The target is a putative nickel-responsive regulator from Anaeromyxobacter dehalogenans.

Target sequence: MLERIGISLEDGLLEQFDKLIAEKGYVNRSEAIRDLIRDALVQRAFTESSGREERVAVVTLVYDHDSSSLAQKLAHIQHENHRAVVSALHVHMDPHNCLEVLVLRGRGKDVVAMGESLVATRGVKYGKLVPATAGHDLG

Starting binder: GRAEARAVLREILEQNRRENGNERLYRSAARVLTDFLEVFMRNRDLDSPDDIRVILRAALEAVVIAAAFGAYLEIRFSNGIVRRYPIPR

Co-folded model of the target and the binder:
């Protein structure tokens, strides 16, 4: 059973939200808000879960591939955690920008620690850790 | 299972088609994500549609970025297989 709720937002904030959800392809605000709520609950569940359950997460990095010291640091982290790296997607956007997307799987604490280490590596221009979890628990 | 994974793949590809309207990009995404999912499924048991969705959305993002630059997308799998996909603009 769906419930209706009212939300008061500043006009400028709502305008930016409408632009954002349109860019993402959402049909309406309710669909977008549902996904935001679900994402927040997934993030909480991921940080609260025991380290024993197997988890999947995605790490996205943008960095300068020609920086040998940075490339070595990132490779070292991945090598020390090679069992957790399910796959790696790599795009050379230009000489100074490489996109790398790592699919990680393992204990939640190990996956988070590895992802945070990668993202926090000095020289990484952009880094994001996106955890995933079983959706059935979120209803 | 495999049916759920393919349903998620179809959902994601359809959303990309609506957002971009680019048939060439759709074909590249369909090829890469289908191959990616097939190799991934052979080596892993994916029980959660949410896990599959997160993984496929990340792969789609990589395809979209590769297309923007006319670049190759390289995928390294845990079993040592390396696949390279030329992604036209």
């Amino acid at each position: 059973m769906l419930e209706r709720i009212g939300i008061s937002l500043e006009d400028g904030l709502l305008e930016q939200f409408d632009k954002l959800i349109a860019e993402k392809g959402y049909v309406n605000r309710s669909e977008a808000i549902r996904d935001l709520i679900r994402d927040a609950l997934v993030q909480r569940a991921f940080t609260e879960s025991s380290g024993r359950e197997e988890r999947v997460a995605v790490v996205t990095l943008v960095y300068d591939h020609d920086s040998s010291s940075l490339a070595q640091k990132l490779a070292h982290i991945q090598h020390e955690n090679h069992r957790a790296v399910v796959s790696a997607l790599h795009v050379h956007m230009d000489p100074h920008n490489c996109l790398e997307v790592l699919v990680l799987r393992g204990r939640g604490k190990d996956v988070v620690a590895m992802g945070e280490s990668l993202v926090a590596t000095r020289g990484v221009k952009y880094g994001k850790l996106v955890p995933a979890t079983a959706g059935h628990d979120l209803g | 299972g495999r049916a759920e994974a393919r349903a998620v793949l179809r959902e994601i590809l359809e959303q990309n088609r609506r957002e971009n309207g680019n048939e060439r990009l759709y074909r590249s995404a369909a090829r890469v994500l289908t191959d990616f999912l097939e190799v991934f499924m052979r080596n892993r048991d994916l029980d959660s549609p949410d896990d599959i969705r997160v993984i496929l959305r990340a792969a789609l993002e990589a395809v979209v970025i590769a297309a923007a630059f006319g670049a190759y997308l390289e995928i390294r799998f845990s079993n040592g297989i390396v696949r390279r996909y030329p992604i036209p603009r």

Every structure and effect on binding here is computed, and none has been tested by experiment.

## Mutant 1

We begin with binder Val54 to Met and Glu74 to Leu. Val54, in helix 3, rests on target Val58 and Ala132; Glu74, in strand 1, pairs backbones with target His90.

The double change is predicted to hurt binding badly, so the starting design remains our parent, the best so far. Met54 adds target Val130 and Leu74 leans on His90, but binder Asp51, Ile55 and Ala58 lose packing. Perhaps the longer methionine displaces helix 3, though we cannot separate the mutations.

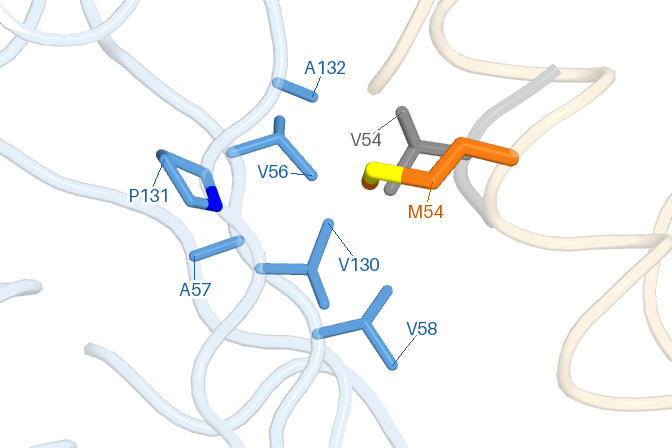
Val54 to Met near target Val58, Val130 and Ala132, with the old side chain gray, the new orange and target residues blue. Only one of the repeated predictions is pictured each time, with dashes for its possible hydrogen bonds; the discussion ignores those that don't recur across predictions.

## Mutant 2

Next comes Ile65 to Trp, where helix 3 meets target Met93 and Leu99.

Against the parent, predicted binding is stronger, and we keep Trp65. It has the same partners, so its broad ring may simply cover this hydrophobic patch more fully.

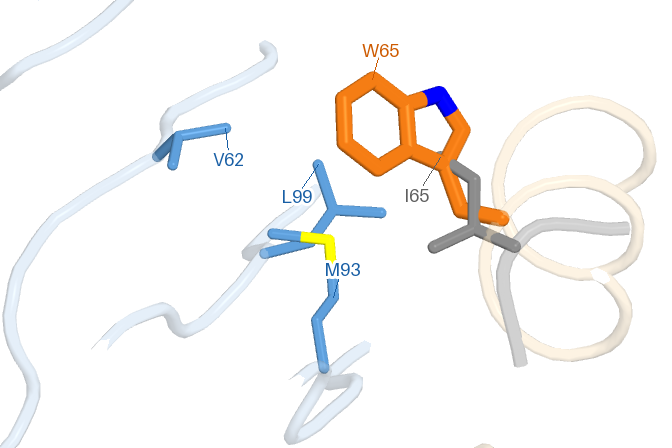
Ile65 to Trp beside target Met93 and Leu99.

## Mutant 3

Now take Ile55 to Met, Arg76 to Leu and Phe77 to Asn. Ile55 touches target Val56 and Val103. In the strand, Arg76 makes backbone hydrogen bonds to target Ser87 and Ala88, while Phe77 grazes target Val86 and Ser87.

The computed call is no real difference, and the parent stays. Met55 loses Val56, while Leu76 packs against Ala88 and binder Phe36 gains contacts, so losses and gains may cancel.

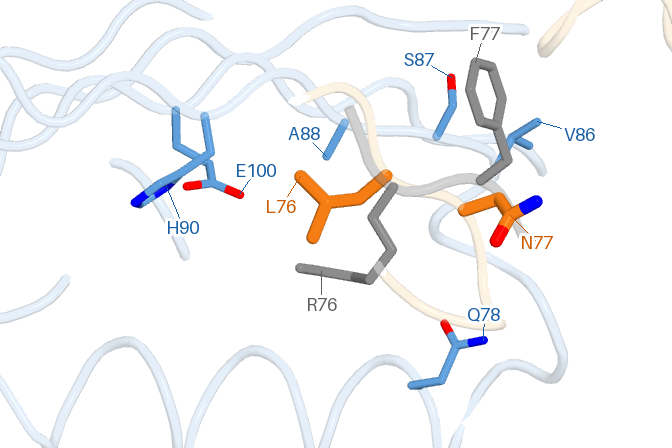
Arg76 to Leu and Phe77 to Asn near target Val86, Ser87 and Ala88.

## Mutant 4

Arg76 to Asn changes that strand position alone, opposite target Ser87 and Ala88.

If it goes ahead, we expect the parent to be roughly matched, so we leave it. Asn76 keeps the Ala88 pairing and trades the Ser87 bond for one to target His90. The backbone seems to matter most here.

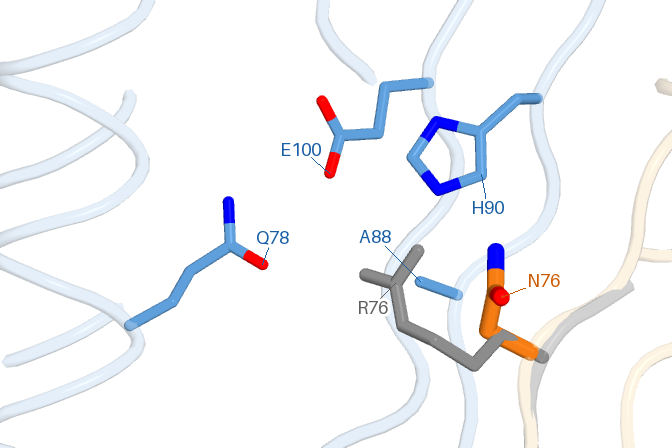
Arg76 to Asn near target Ala88 and His90.

## Mutant 5

Here Phe69 to Asp accompanies Arg76 to Ser. Phe69, in helix 3, lies against target Met93; Arg76 bonds to the target strand as before.

The modelled outcome is a less stable complex, and we keep neither. Ser76 preserves the backbone bonds, but Asp69 gives up Met93 and sits near target Asp94. Lost packing and charge repulsion are plausible causes.

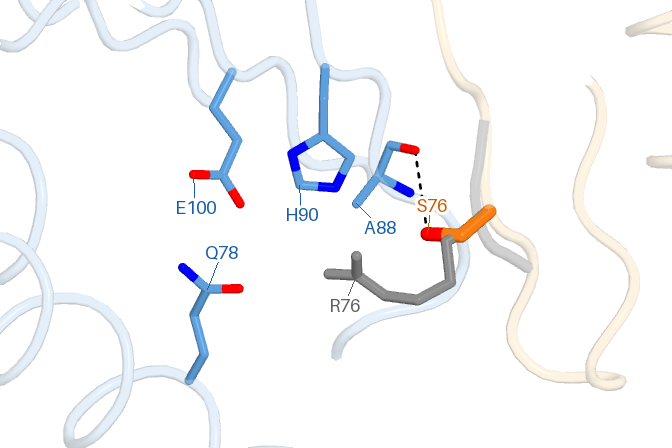
Arg76 to Ser near target Ala88 and His90.

## Mutant 6

Consider Ala58 to Tyr with Tyr72 to Trp. Ala58, in helix 3, touches target Val58, and the strand's Tyr72 brushes target His90, Val91 and His92.

The change is predicted to be about neutral, and the parent stands. Trp72 remains peripheral. Tyr58 reaches target Val130, but binder Val54 loses target Val58, suggesting that extra bulk only redistributes the packing.

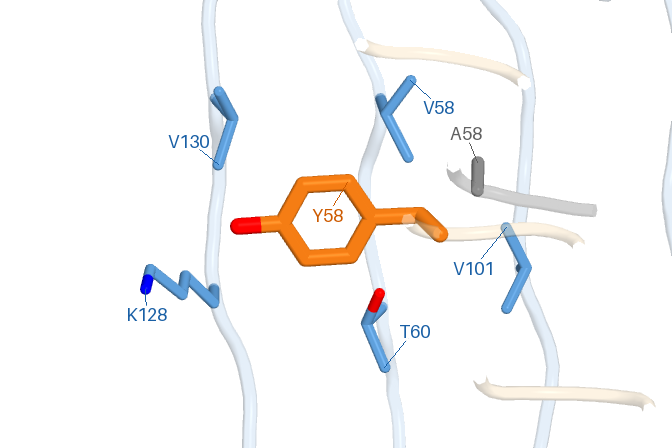
Ala58 to Tyr near target Val58 and Val130.

## Mutant 7

Asp45 to Gly alters a loop residue that touches target Val86 and bonds through its backbone to target Arg105.

Mutant and parent come out about equivalent in the prediction, so Asp45 stays. Gly45 only skims Arg105, but binder Arg44 gains a salt bridge to target Glu54, which may compensate.

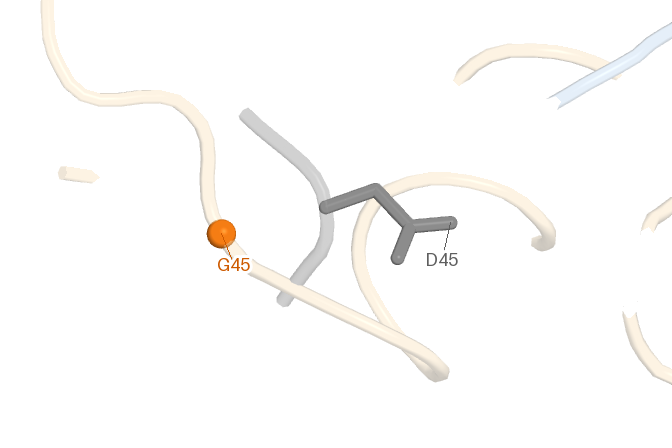
Asp45 to Gly, with the old binder overlaid on the new pose.

## Mutant 8

We turn to Asp51 to Asn and Glu74 to Asp. Asp51, in helix 3, sits against target Val56, and Glu74 pairs with target His90.

The computed call is better, and both mutations carry forward. Asn51 removes a charge and Asp74 shortens a side chain, yet both keep their partners. The contacts don't explain the gain.

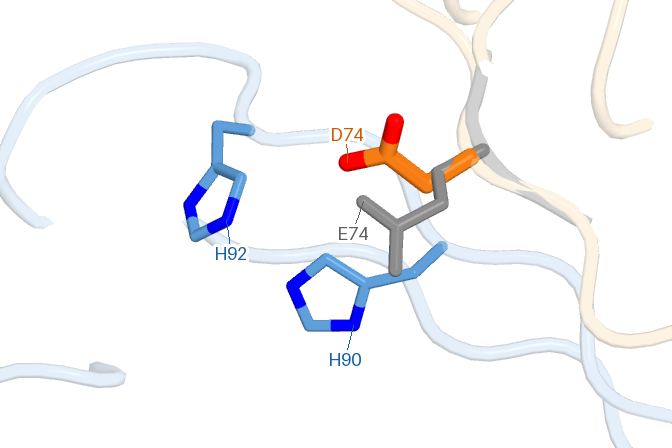
Glu74 to Asp beside target His90 and His92.

## Mutant 9

This mutant combines Arg44 to Tyr, Trp65 to Val and Phe69 to Tyr. Arg44, in helix 2, has no lasting partner. Trp65 covers target Met93 and Leu99, and Phe69 shares Met93.

With these in place, the parent is expected to be outperformed, so we adopt all three. Tyr44 finds target Val86, Val65 keeps both partners, and Tyr69 adds target Asp94. Broader aromatic packing may help, but no single mutation can take the credit.

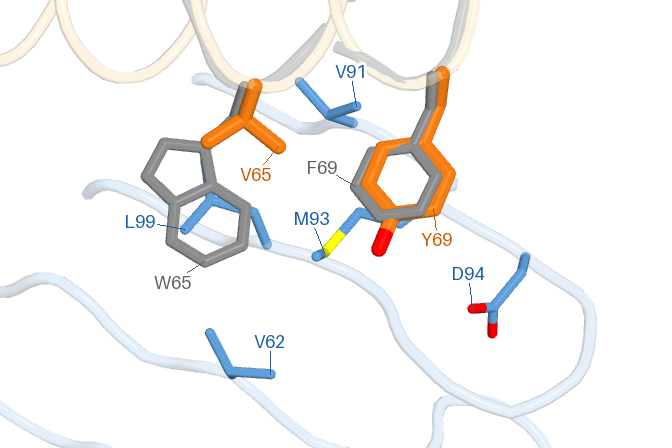
Trp65 to Val and Phe69 to Tyr near target Met93, Asp94 and Leu99.

## Mutant 10

Arg76 to Asn returns, in a parent whose arginine also forms a salt bridge with target Glu100.

The modelled complex is about as stable as before, and we retain arginine. Asn76 loses the bridge but holds its backbone bonds to target Ser87 and Ala88, so the bridge probably contributes little.

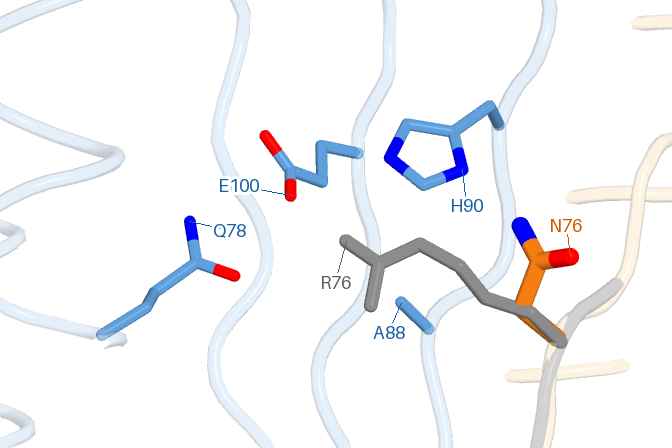
Arg76 to Asn near target Ala88 and Glu100.

## Mutant 11

Now we have Phe40 to Leu, Asp45 to Gly and Ala58 to Gly. Phe40, in helix 2, contacts target Val86 and Val103; Asp45 grazes target Arg105; Ala58 meets target Val58.

The change is predicted to help binding slightly, giving us a new parent. All three positions lose contact, while binder Phe36 gains target Ser87 and binder Tyr44 settles against Arg105. Smaller residues may let their neighbours seat better.

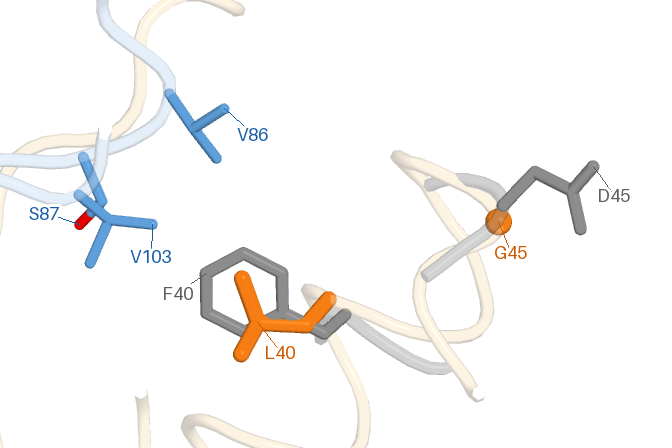
Phe40 to Leu and Asp45 to Gly near target Val86 and Val103.

## Mutant 12

Next are Tyr44 to Glu, Glu61 to Asp and Leu73 to Tyr. Tyr44 lies on target Val86 and Arg105, Glu61 in helix 3 forms a salt bridge with target Lys128, and the strand's Leu73 touches target Leu89.

Predicted binding is far weaker than the parent's, and we drop the set. Glu44 loses Arg105 and the shorter Asp61 loses its bridge. Tyr73 adds target Val91, but binder Ala62 leaves Leu89, possibly through crowding. Any of these could contribute.

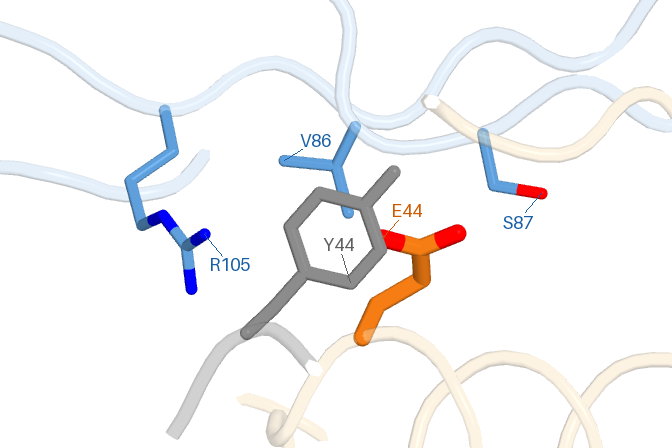
Tyr44 to Glu near target Val86 and Arg105.

## Mutant 13

Take Ile55 to Val, Glu61 to Gln and Asp74 to Glu. Ile55 spans target Val56 and Val103, Glu61 bridges to target Lys128, and Asp74 pairs with target His90.

The computed call is essentially a tie, so the parent continues. Val55 keeps only Val103, Gln61 hydrogen bonds to target Thr60 instead, and Glu74 stays paired. The Lys128 bridge therefore looks replaceable.

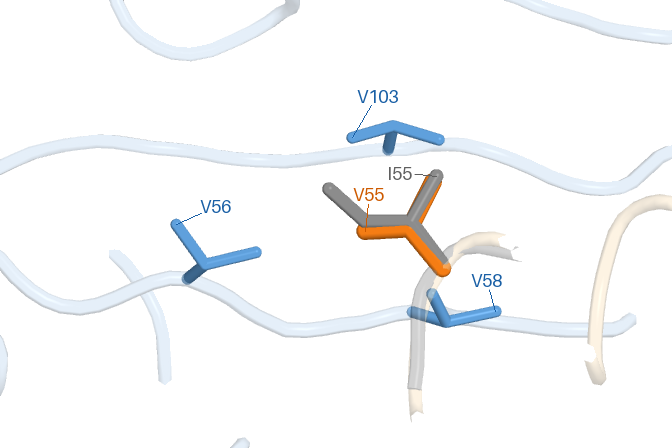
Ile55 to Val near target Val56 and Val103.

## Mutant 14

Asp74 to Gln changes only the residue paired with target His90.

If we make it, the parent should be about matched in predicted binding, so Asp74 remains. The pairing survives, as we might expect of a bond between backbones, and the charge seems dispensable.

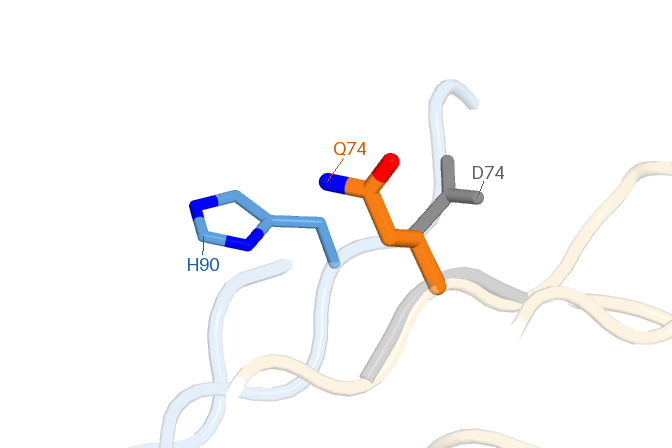
Asp74 to Gln beside target His90.

## Mutant 15

Here we combine Phe36 to Ser, Ala66 to Val and Phe77 to Tyr. Phe36, in helix 2, covers target Ser87 and Leu89; Ala66, in helix 3, meets target Val91; Phe77 touches Ser87.

The predicted outcome is a greatly destabilized complex, and we discard the mutant. The binder cannot be placed reliably, so new contacts are unknown. Removing the Phe36 ring or crowding Val91 could be responsible.

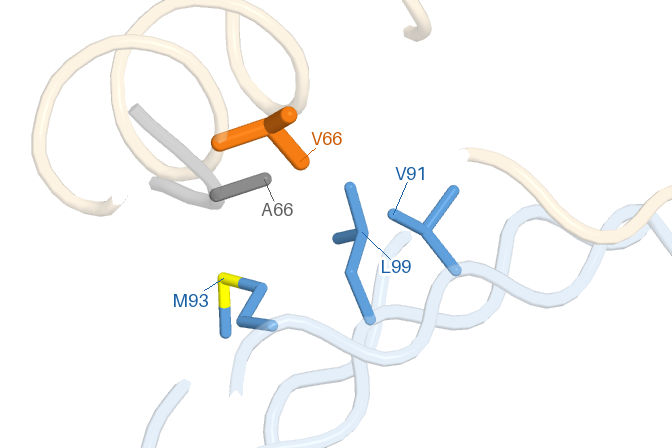
Ala66 to Val near target Val91, with the old binder overlaid on the new pose.

## Mutant 16

Now come Tyr72 to Leu, Asp74 to Ser and Ser78 to Met. Tyr72 skims the target strand, and Asp74 pairs with its His90. Ser78, in a loop, hydrogen bonds to the backbones of target Val85 and Val86.

The change is predicted to hurt binding severely, and the parent stays. No trustworthy arrangement emerges. Methionine lacks serine's hydroxyl and may not fit where the pairing ends, but the other mutations remain suspects.

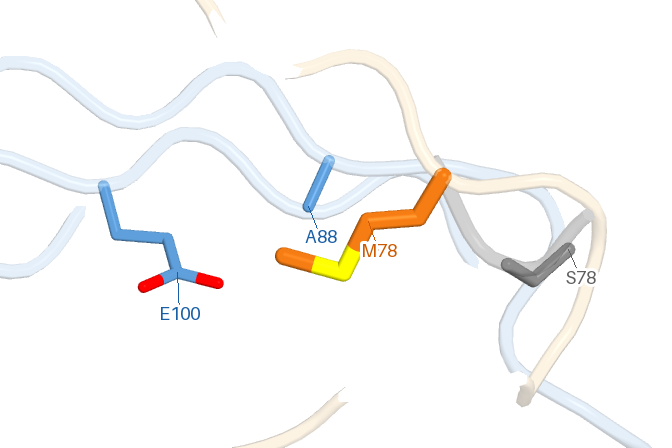
Ser78 to Met near target Ala88 and Glu100, with the old binder overlaid on the new pose.

## Mutant 17

Asn51 to Trp replaces a helix 3 residue resting on target Val56.

Compared with the parent, predicted binding is about equivalent, and Asn51 stays. Trp51 adds target Glu54 and Ala132, plus a hydrogen bond to the backbone of target Thr133. Why these bring no clear benefit isn't apparent.

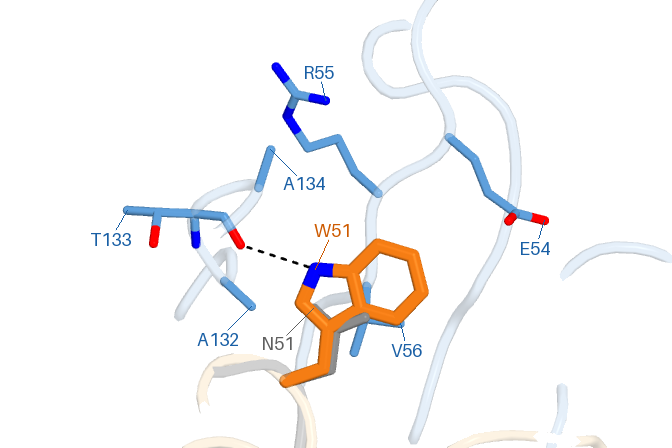
Asn51 to Trp near target Glu54, Val56, Ala132 and Thr133.

## Mutant 18

Consider Leu46 to Tyr, Leu73 to Glu and Ile75 to Ala. The loop's Leu46 lightly contacts target Val56, Val86 and Arg105, while Leu73 and Ile75 both press on target Leu89.

The computed call is far worse, and none carries forward. The binder's placement is uncertain. Putting a charge and a cavity beside hydrophobic Leu89 is a likely cause, though we cannot exclude Tyr46.

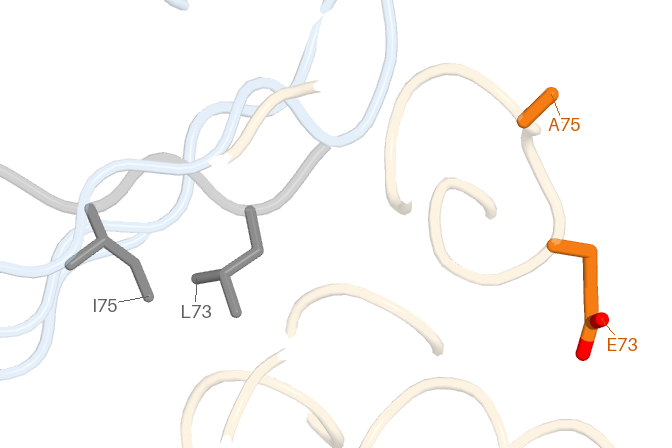
Leu73 to Glu and Ile75 to Ala, with the old binder overlaid on the new pose.

## Mutant 19

Tyr44 to Phe removes the hydroxyl from a ring lying against target Val86 and Arg105.

With this mutation, we expect the parent to be roughly equalled, so tyrosine stays. Phe44 loses packing against Arg105 but keeps its backbone bond there and its Val86 contact. The hydroxyl appears unnecessary.

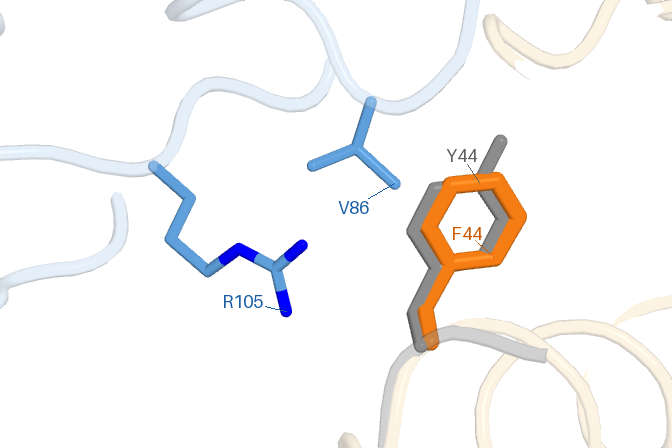
Tyr44 to Phe beside target Val86 and Arg105.

## What this target wants

The best design overall is mutant 11, predicted to bind far better than the start. It carries Leu40, Tyr44, Gly45, Asn51, Gly58, Val65, Tyr69 and Asp74.

Its sequence: GRAEARAVLREILEQNRRENGNERLYRSAARVLTDFLEVLMRNYGLDSPDNIRVILRGALEAVVVAAAYGAYLDIRFSNGIVRRYPIPR

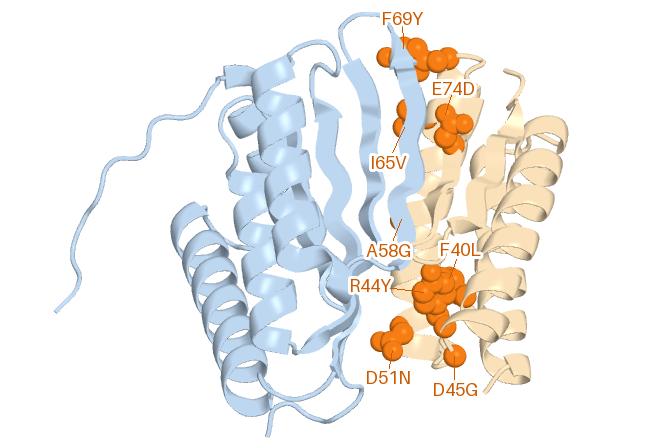
The whole final complex, with the target pale blue, the binder pale orange and side chains that differ from the start as orange spheres.

The predictions favor a binder that extends the target's sheet and covers its hydrophobic face. Binder positions 74, 76 and 78 pair backbones with target His90, Ala88 and Val86. The first two accept several side chains, while a small serine is the safer choice at 78.

Around target Leu89, the favored designs keep hydrophobic binder residues Phe36, Ala62, Leu73 and Ile75. Binder Val54 and Ile55 cover a cluster of target valines, and binder Ala66 fits against target Val91. Target Met93 appears to suit a hydrophobic residue at binder position 65 and an aromatic at 69, while either Tyr or Phe at binder position 44 serves target Val86.

The warnings come from combined mutations, so they are tentative. The predictions favor avoiding negative charge near target Asp94 or Leu89, lost hydrophobic cover over Leu89, and extra bulk at binder positions 54, 66, 73 and 78.